A nanobody against an archaeal phosphoesterase

An aspartate on a surface helix is the landmark of this site, with an isoleucine beside it and several glutamates nearby. The target is a phosphoesterase, or possibly one domain of it, from unclassified Candidatus Altiarchaeales, and the binder is a 126-residue nanobody. Every structure and effect on binding described here comes from computer prediction, with nothing measured.

Target: MTKIGIISDTHIPTAAEEIPEPVLDEFSNVDEILHAGDFVSIEVLNILRDIAPTTGVKGNMDLFEVKMPAYRELKIGDLKIGLIHNAGSYRENPVKNPLNLAKSKGVDVLVYGHTHARFMKKIDDILLLNPGSPTSADSMGFMTAEICGKEIKVNIFEI

Starting nanobody: EVQLVESGGGLVQAGDSLRLSCTASGRILGGSAVAWFRQAPGKEREFVSVIAWRSRRTDYADSVRGRFSISADSAKNTVYLQMNSLKPEDTAVYYCAVGRITSYRGLYRLRGYDHWGQGTQVTVSS

A model of the two together, with the target as the first chain:
């Protein structure tokens, strides 16, 4: 079993000075951390990497020193997980563009951010996960997940 | 719960070297930092050096940079402070501390640390 932390759009130092304590509490025992972009400072990435191995992607507000690719894939257990910041327009349909992207990449789970709106939905055996923002949202939050083989249990945390 | 025991303090002459040890009785988790602070007579406790437990990233106060070196031995649950070219102004009680890294700013502050040793005296005569 692999436990992962899932976070996005931390916007430090622009929206908050520090990573919120509930995030650090829940991430203290995770095996890996996924960050879907908009850190915005490289120091956020470095602090998360002091906790656990951290995979990130570059968001639209990230500072120049954040040198990350726009898209990454990971295999955790038997799941193929895509990680991207902007999964396309969500205004008219929050599912359409993320689902099409996940299908085009052939992933079982797509983790994304950008909207600052926490979202979770399973469609056509694909799980769409947007943890929202722990610092810059009407409903601030983040996620963890537990993965064993092809099974995934997502835990949602509101701050 | 982590308990810290410092050792290695003593009386030395200016120019000498001394190595302090800080041994943790419990497991130090990733995401923790271990630091040395010192307090000279009549002064506030001040930052000396820090090491991030997982990454081994280090930093030093300007007054000791180039003379002091911090290191860690995971097998022994121990952090060392090698102090070279000691000066009378290095005279102080040296404290080891451990805390969770929440920001880099907090690494230099007393309140960034949850657990403290009892201190070891270092006296540098001229």
């Amino acid at each position: 079993m692999t436990k992962i932390g899932i976070i996005s759009d931390t916007h430090i130092p622009t929206a908050a000075e520090e990573i919120p304590e509930p995030v650090l509490d829940e991430f203290s025992n995770v095996d890996e951390i996924l960050h879907a972009g908009d850190f915005v400072s490289i120091e956020v990435l470095n602090i998360l990497r002091d906790i656990a191995p951290t995979t990130g992607v570059k968001g639209n507000m990230d500072l120049f020193e954040v040198k990350m690719p726009a898209y990454r894939e990971l295999k955790i257990g038997d799941l193929k997980i895509g990680l991207i910041h902007n999964a396309g327009s969500y205004r008219e349909n929050p599912v359409k563009n993320p689902l099409n992207l996940a299908k085009s990449k052939g992933v079982d789970v797509l983790v994304y951010g950008h909207t600052h709106a926490r979202f979770m939905k399973k469609i056509d055996d694909i799980l769409l996960l947007n943890p929202g923002s722990p610092t810059s949202a009407d409903s601030m939050g983040f996620m963890t997940a537990e993965i064993c083989g092809k099974e995934i249990k997502v835990n949602i945390f509101e701050i | 719960e982590v308990q810290l025991v410092e050792s290695g303090g003593g009386l030395v002459q200016a120019g000498d070297s001394l190595r302090l040890s800080c041994t943790a009785s419990g497991r130090i988790l990733g995401g923790s930092a271990v630091a040395w602070f010192r307090q000279a007579p009549g002064k506030e406790r001040e930052f000396v050096s820090v090491i991030a437990w997982r990454s081994r990233r280090t930093d030093y106060a300007d007054s000791v940079r180039g003379r002091f070196s911090i290191s860690a031995d995971s097998a022994k649950n121990t952090v060392y402070l090698q102090m070279n070219s000691l000066k009378p102004e290095d005279t102080a009680v040296y404290y080891c501390a451990v805390g969770r890294i929440t920001s880099y700013r907090g690494l230099y502050r007393l309140r960034g640390y949850d657990h403290w040793g009892q201190g070891t005296q270092v006296t540098v005569s001229s």

Numbering runs sequentially along each chain, without an antibody scheme. That aspartate, the target's Asp50, initially meets all three binding loops: Gly31 in CDR1, Arg54, Ser55 and Arg57 in CDR2, and Ile101 in CDR3. All changes are to the binder, and each variant is built from and compared with the running best.

What does Ile101Lys do, given that this CDR3 isoleucine rests against the target's Ile47 and Asp50? The change is predicted to be harmful, so the starting design stays. The variant has no reliable docked arrangement from which to read contacts. Lysine might pair with an aspartate, but it is probably a poor substitute for a branched hydrocarbon beside Ile47.

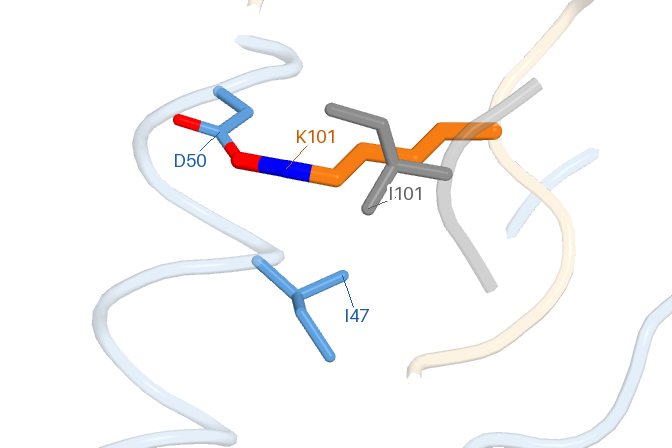
Ile101Lys beside the target's Ile47 and Asp50, with the old side chain gray, the new one orange and target residues blue. The close-ups each come from a single predicted structure, whose polar contacts are dashed; some don't hold up in repeat predictions, and the text doesn't count them.

How do Ser103Lys and Tyr104Glu fare together in CDR3, where the serine touches the target's Glu18 and the tyrosine lies on Glu43 and Ile47? The pair is predicted to bind worse and is dropped. Its placement is too uncertain to assign contacts. Trading an aromatic ring for a negative charge near Glu43 could be costly, but this variant cannot separate the two changes.

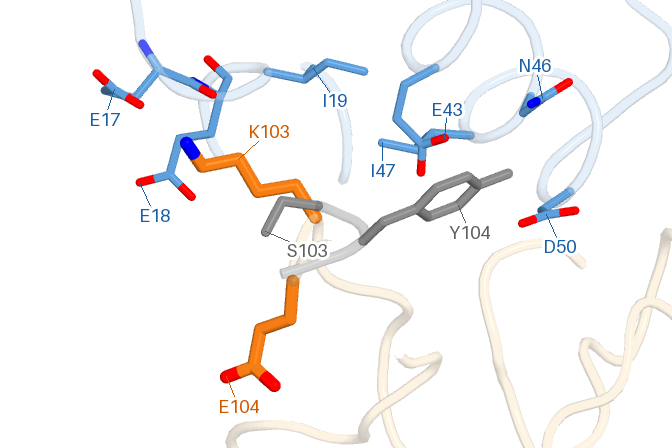
Ser103Lys and Tyr104Glu with target residues including Glu17, Glu18, Glu43 and Ile47.

What follows from combining Arg56Glu, at a CDR2 position without a steady target contact, with Thr102Arg, at a CDR3 position touching the target's Leu24? This variant is superior by the score and becomes the running best. Glu56 likewise has no steady partner. Arg102 touches the target's Leu24 and Glu18, forms a backbone-to-backbone hydrogen bond with Ile19, and makes a salt bridge with Glu21. That charge pair is a plausible source of the gain, although neither change is tested alone here.

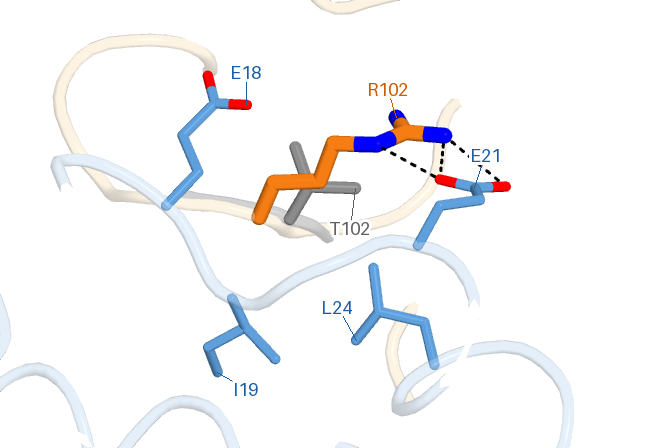
Thr102Arg among the target's Glu18, Ile19, Glu21 and Leu24.

Ser103 now only grazes the target's Glu17, Glu18, Glu43 and Ile47, and Asp114, also in CDR3, has no lasting contact. What comes of Ser103Asn with Asp114Ser? The pair is predicted to be harmless but no real help, and is not kept. Asn103 skims the same residues and Ser114 finds no partner, so the interface seems to gain little.

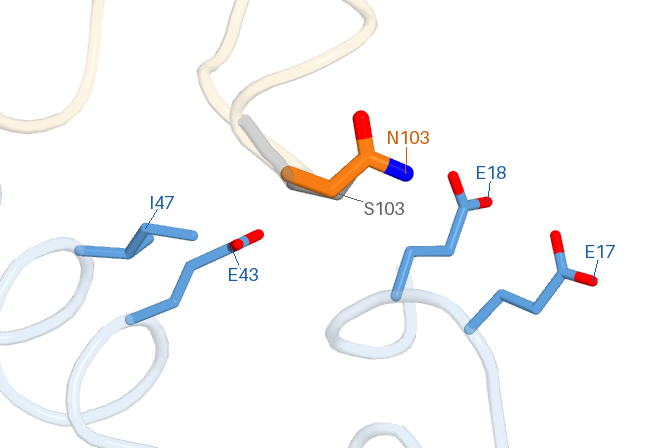
Ser103Asn near the target's Glu17, Glu18, Glu43 and Ile47.

What about Ser103Lys alone, replacing the same loosely engaged serine? It is predicted to stabilize the complex and joins the running best. Lys103 forms salt bridges with the target's Glu17 and Glu18, a natural fit for a long, positive side chain. The binder's Tyr104 also gains packing against Asn46 and hydrogen bonds to the backbone of Asn46 and Ile47, while Arg102 lets go of Glu18, Ile19 and Leu24. The earlier loss with this lysine therefore probably reflects Tyr104Glu, though the background differed too.

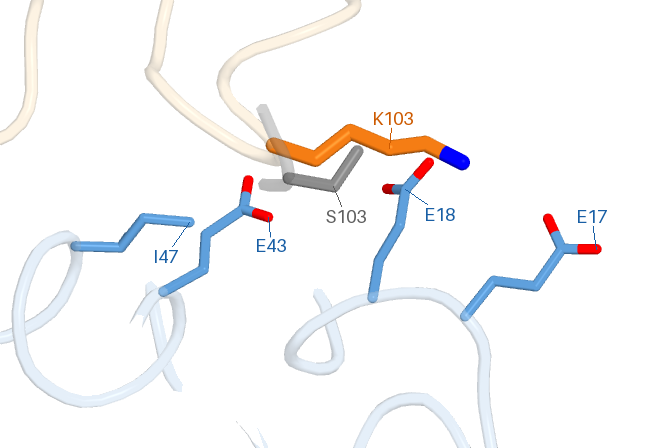
Ser103Lys near the target's Glu17, Glu18, Glu43 and Ile47.

Arg105 in CDR3 began paired with the target's Glu17 and Glu18 but now has no steady contact. How does Arg105Ser compare? The variant is predicted to bind better and becomes the running best. Ser105 has no steady contact either, so the contacts do not explain the gain. Perhaps an unpaired positive charge near Lys103 was a burden.

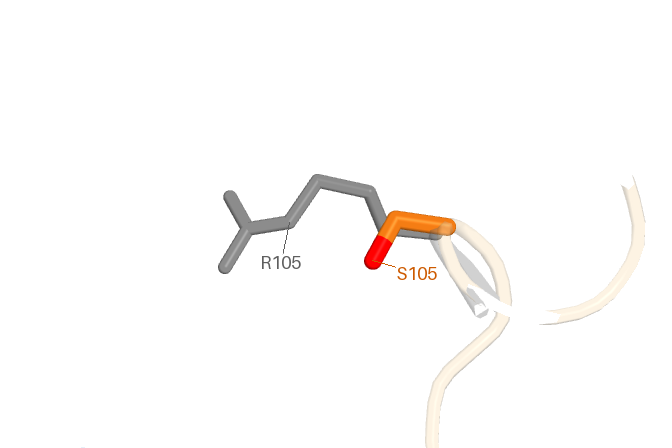
Ser105 in place of Arg105, with no target residue close enough to be drawn.

What is the effect of Tyr104Ser? The binder's tyrosine lies across the target's Glu43, Asn46 and Ile47, and hydrogen-bonds to those residues and to Asp50. The change is predicted to be very harmful and is discarded. Ser104 has only a hydrogen bond to Glu43. The binder's Ala52 comes against Asp50, but Arg54 loses its packing there and Lys103 its salt bridge to Glu17. Serine offers a hydroxyl, yet apparently lacks the reach and surface to span this helix.

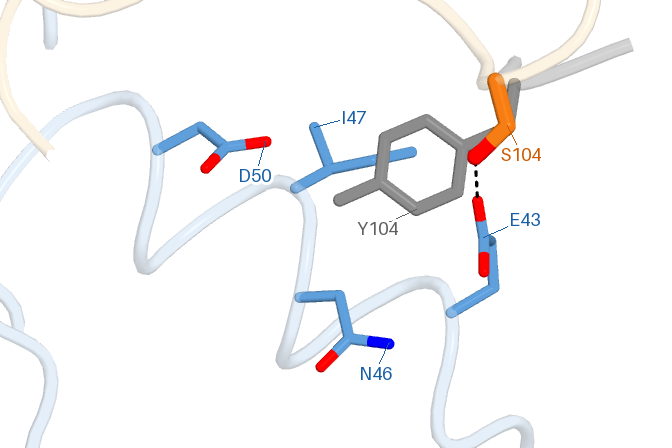
Tyr104Ser against the target's Glu43, Asn46, Ile47 and Asp50.

How does Lys103Asn fare, with the lysine currently resting on the target's Glu17 and Glu18 and salt-bridged to Glu17? The variant is far inferior by the score, and the lysine stays. Asn103 touches Glu18 and hydrogen-bonds to the backbone of Glu17, but cannot form a charge pair. The binder's Arg100 gains a hydrogen bond to the Leu24 backbone and Arg102 returns to Glu18 and Ile19, while Tyr104 loses Asn46 and its bond to the Ile47 backbone. Lysine may thus both match the acidic loop and help seat its neighbor.

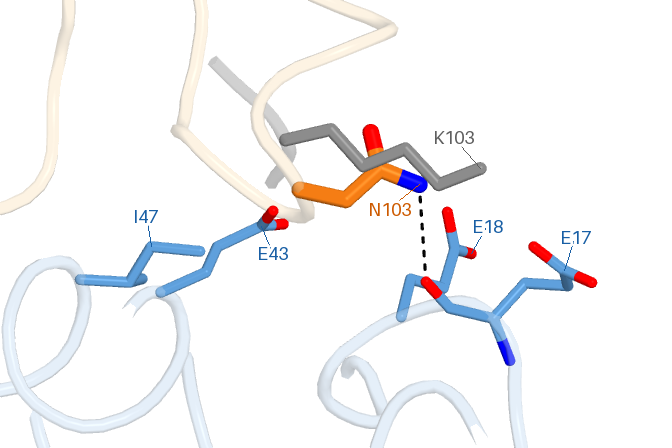
Lys103Asn near the target's Glu17, Glu18, Glu43 and Ile47.

What happens with Arg102Thr, which restores the original residue where arginine pairs with the target's Glu21? It is predicted to destabilize the complex greatly and is not adopted. Thr102 touches the target's Glu18 and Leu24 and hydrogen-bonds to Glu18 and the Ile19 backbone, while the binder's Arg54 loses its packing on Asp50. The salt bridge seems worth more than these neutral contacts, which supports a role for Arg102 in the earlier paired gain.

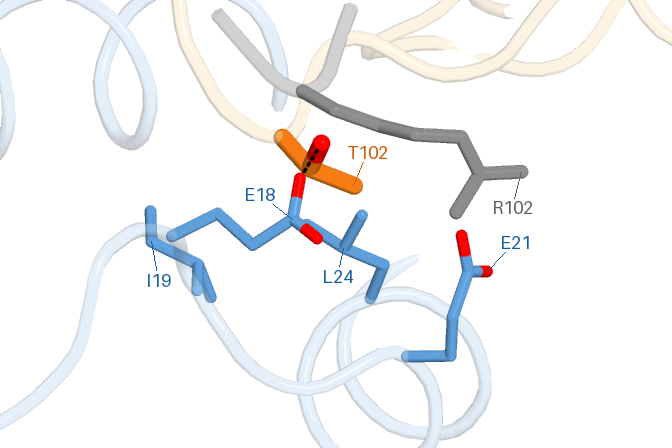
Arg102Thr among the target's Glu18, Ile19, Glu21 and Leu24.

In CDR1, Leu29 just brushes the target's Ser28 and Asn29, so what does Leu29Pro do? The score is about level, and the running best is unchanged. Pro29 has no steady contact. The leucine probably contributes little, and the loop appears to tolerate proline's restricted backbone.

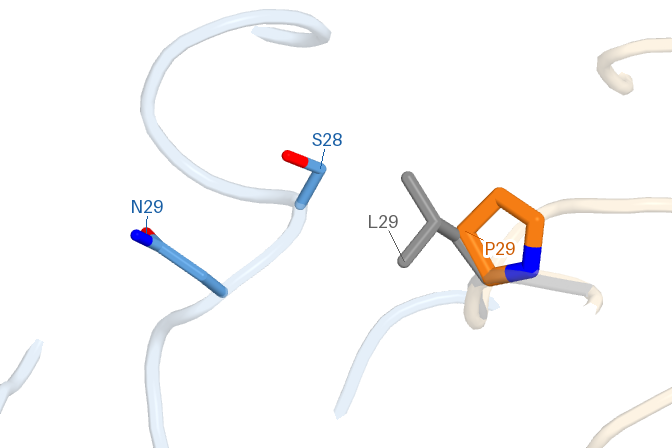
Leu29Pro near the target's Ser28 and Asn29.

How do Arg102Thr and Lys103Asn behave together, replacing residues that pair with the target's Glu21 and Glu17, respectively? The variant is predicted to bind much worse and is set aside. Thr102 meets Glu18, Ile19 and Leu24, Asn103 meets Glu17 and Glu18, and the binder's Tyr104 again loses Asn46 and its bond to the Ile47 backbone. As with each change alone, neutral contacts appear unable to replace the charge pairs.

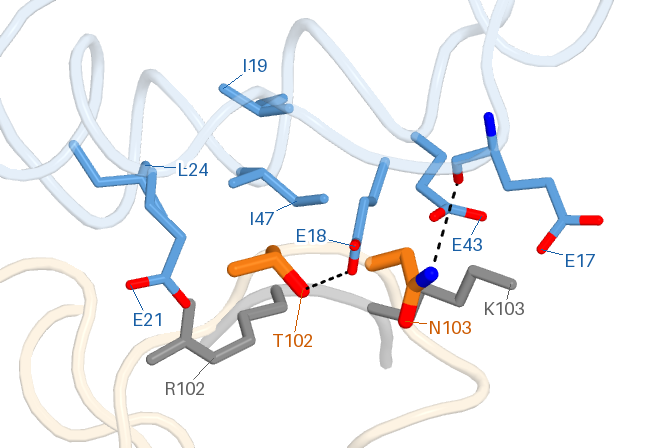
Arg102Thr and Lys103Asn with target residues including Glu17, Glu18, Glu21 and Leu24.

What if Lys103Asn accompanies Tyr104Leu, altering both the partner of the target's Glu17 and the ring lying along Glu43, Asn46 and Ile47? The combination is predicted to be harmful and is not kept. Asn103 contacts Glu17 and Glu18 as before, and Leu104 touches only Glu43. The binder's Arg57 gains a salt bridge to Glu43, and Arg102 regains Glu18 and Ile19. These contacts might explain why the loss is milder than with Lys103Asn alone.

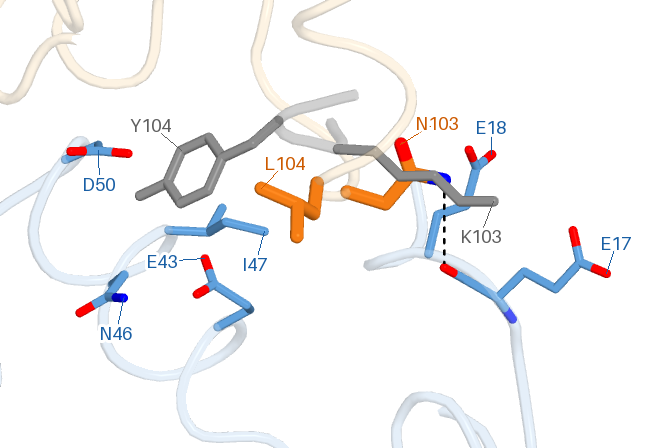
Lys103Asn and Tyr104Leu with target residues including Glu17, Glu43, Asn46 and Ile47.

And what if Lys103Asn, at that same Glu17 contact, is paired with Asp114Ser, where the aspartate has no steady partner? This variant is inferior by the score, so the running best stands. Ser114 makes no lasting contact, and the interface shifts as it did for Lys103Asn alone, so the missing lysine is the likely cause. The contacts do not explain why the loss is smaller here.

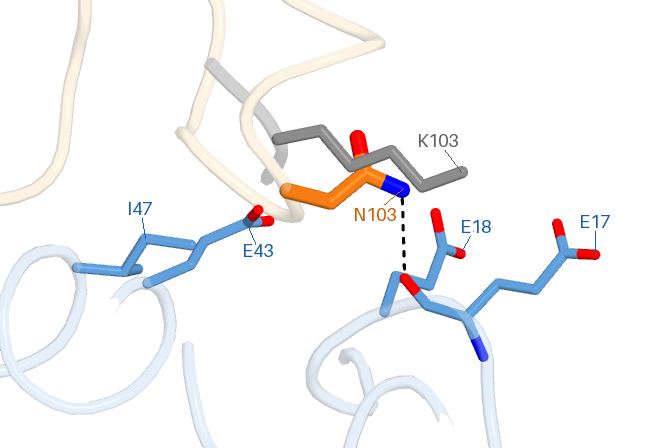
Lys103Asn beside the target's Glu17, Glu18, Glu43 and Ile47.

What does Tyr104Leu do alone, where the tyrosine spans the target's helix from Glu43 to Asp50? It is predicted to destabilize the complex severely and is dropped. Leu104 keeps the packing on Glu43 and Ile47 and the backbone hydrogen bond with Glu43, but loses Asn46 and the other hydrogen bonds. The binder's Gly31 releases Asp50, and Arg54 leaves Arg49 and Asp50 for the backbone of the target's Val30, while the binder's Ala52 touches Asp50. Hydrophobic bulk alone seems insufficient, and the ring and hydroxyl together may hold the other loops in position.

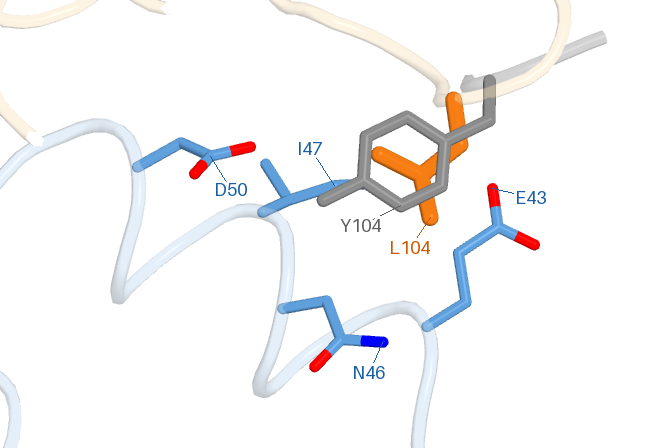
Tyr104Leu against the target's Glu43, Asn46, Ile47 and Asp50.

How does Lys103Gly compare, removing the side chain that meets the target's Glu17 and Glu18? The variant is predicted to bind far worse and is not retained. Gly103 merely grazes Ile47. The binder's Arg102 regains Leu24, but Tyr104 loses its hydrogen bonds to Asn46, Ile47 and Asp50. The lost charge probably matters, and glycine may also loosen the loop.

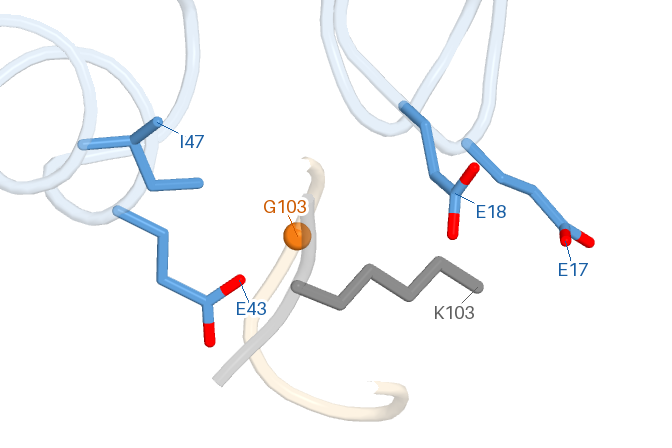
Lys103Gly near the target's Glu17, Glu18, Glu43 and Ile47.

The best design overall carries Arg56Glu, Thr102Arg, Ser103Lys and Arg105Ser. It is predicted to bind far better than the starting nanobody, with moderate confidence in its modelled interface.

Final nanobody: EVQLVESGGGLVQAGDSLRLSCTASGRILGGSAVAWFRQAPGKEREFVSVIAWRSERTDYADSVRGRFSISADSAKNTVYLQMNSLKPEDTAVYYCAVGRIRKYSGLYRLRGYDHWGQGTQVTVSS

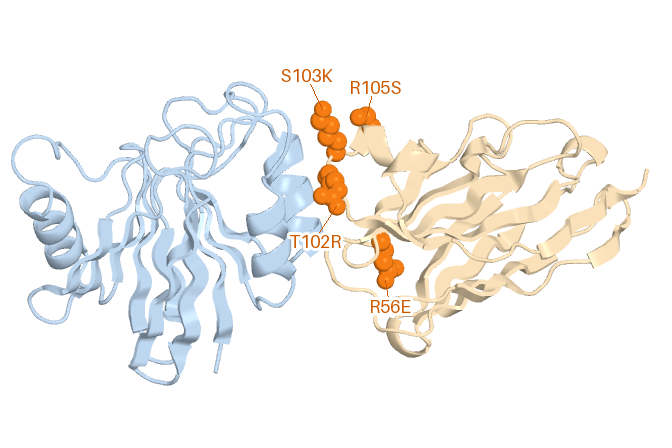
The whole final complex, with the target pale blue, the binder pale orange and side chains that differ from the start as orange spheres.

For this target, the predictions favor long, positive CDR3 side chains that reach specific acids: Arg102 for the target's Glu21 and Lys103 for its Glu17 and Glu18. Beside them they favor Ile101 against the target's Ile47, and Tyr104 to combine packing with hydrogen bonding along the helix from Glu43 to Asp50. The binder's Gly31, Arg54, Ser55 and Arg57 gather around Asp50, and Arg100 pairs with Glu21 and Asp25, although none of these was varied.

The predictions argue against lysine at binder position 101, threonine at 102, short neutral residues at 103, and serine, leucine or probably glutamate at 104. They do not reward positive charge everywhere: serine is favored over an unpaired arginine at 105, so each charge appears to need a partner within reach.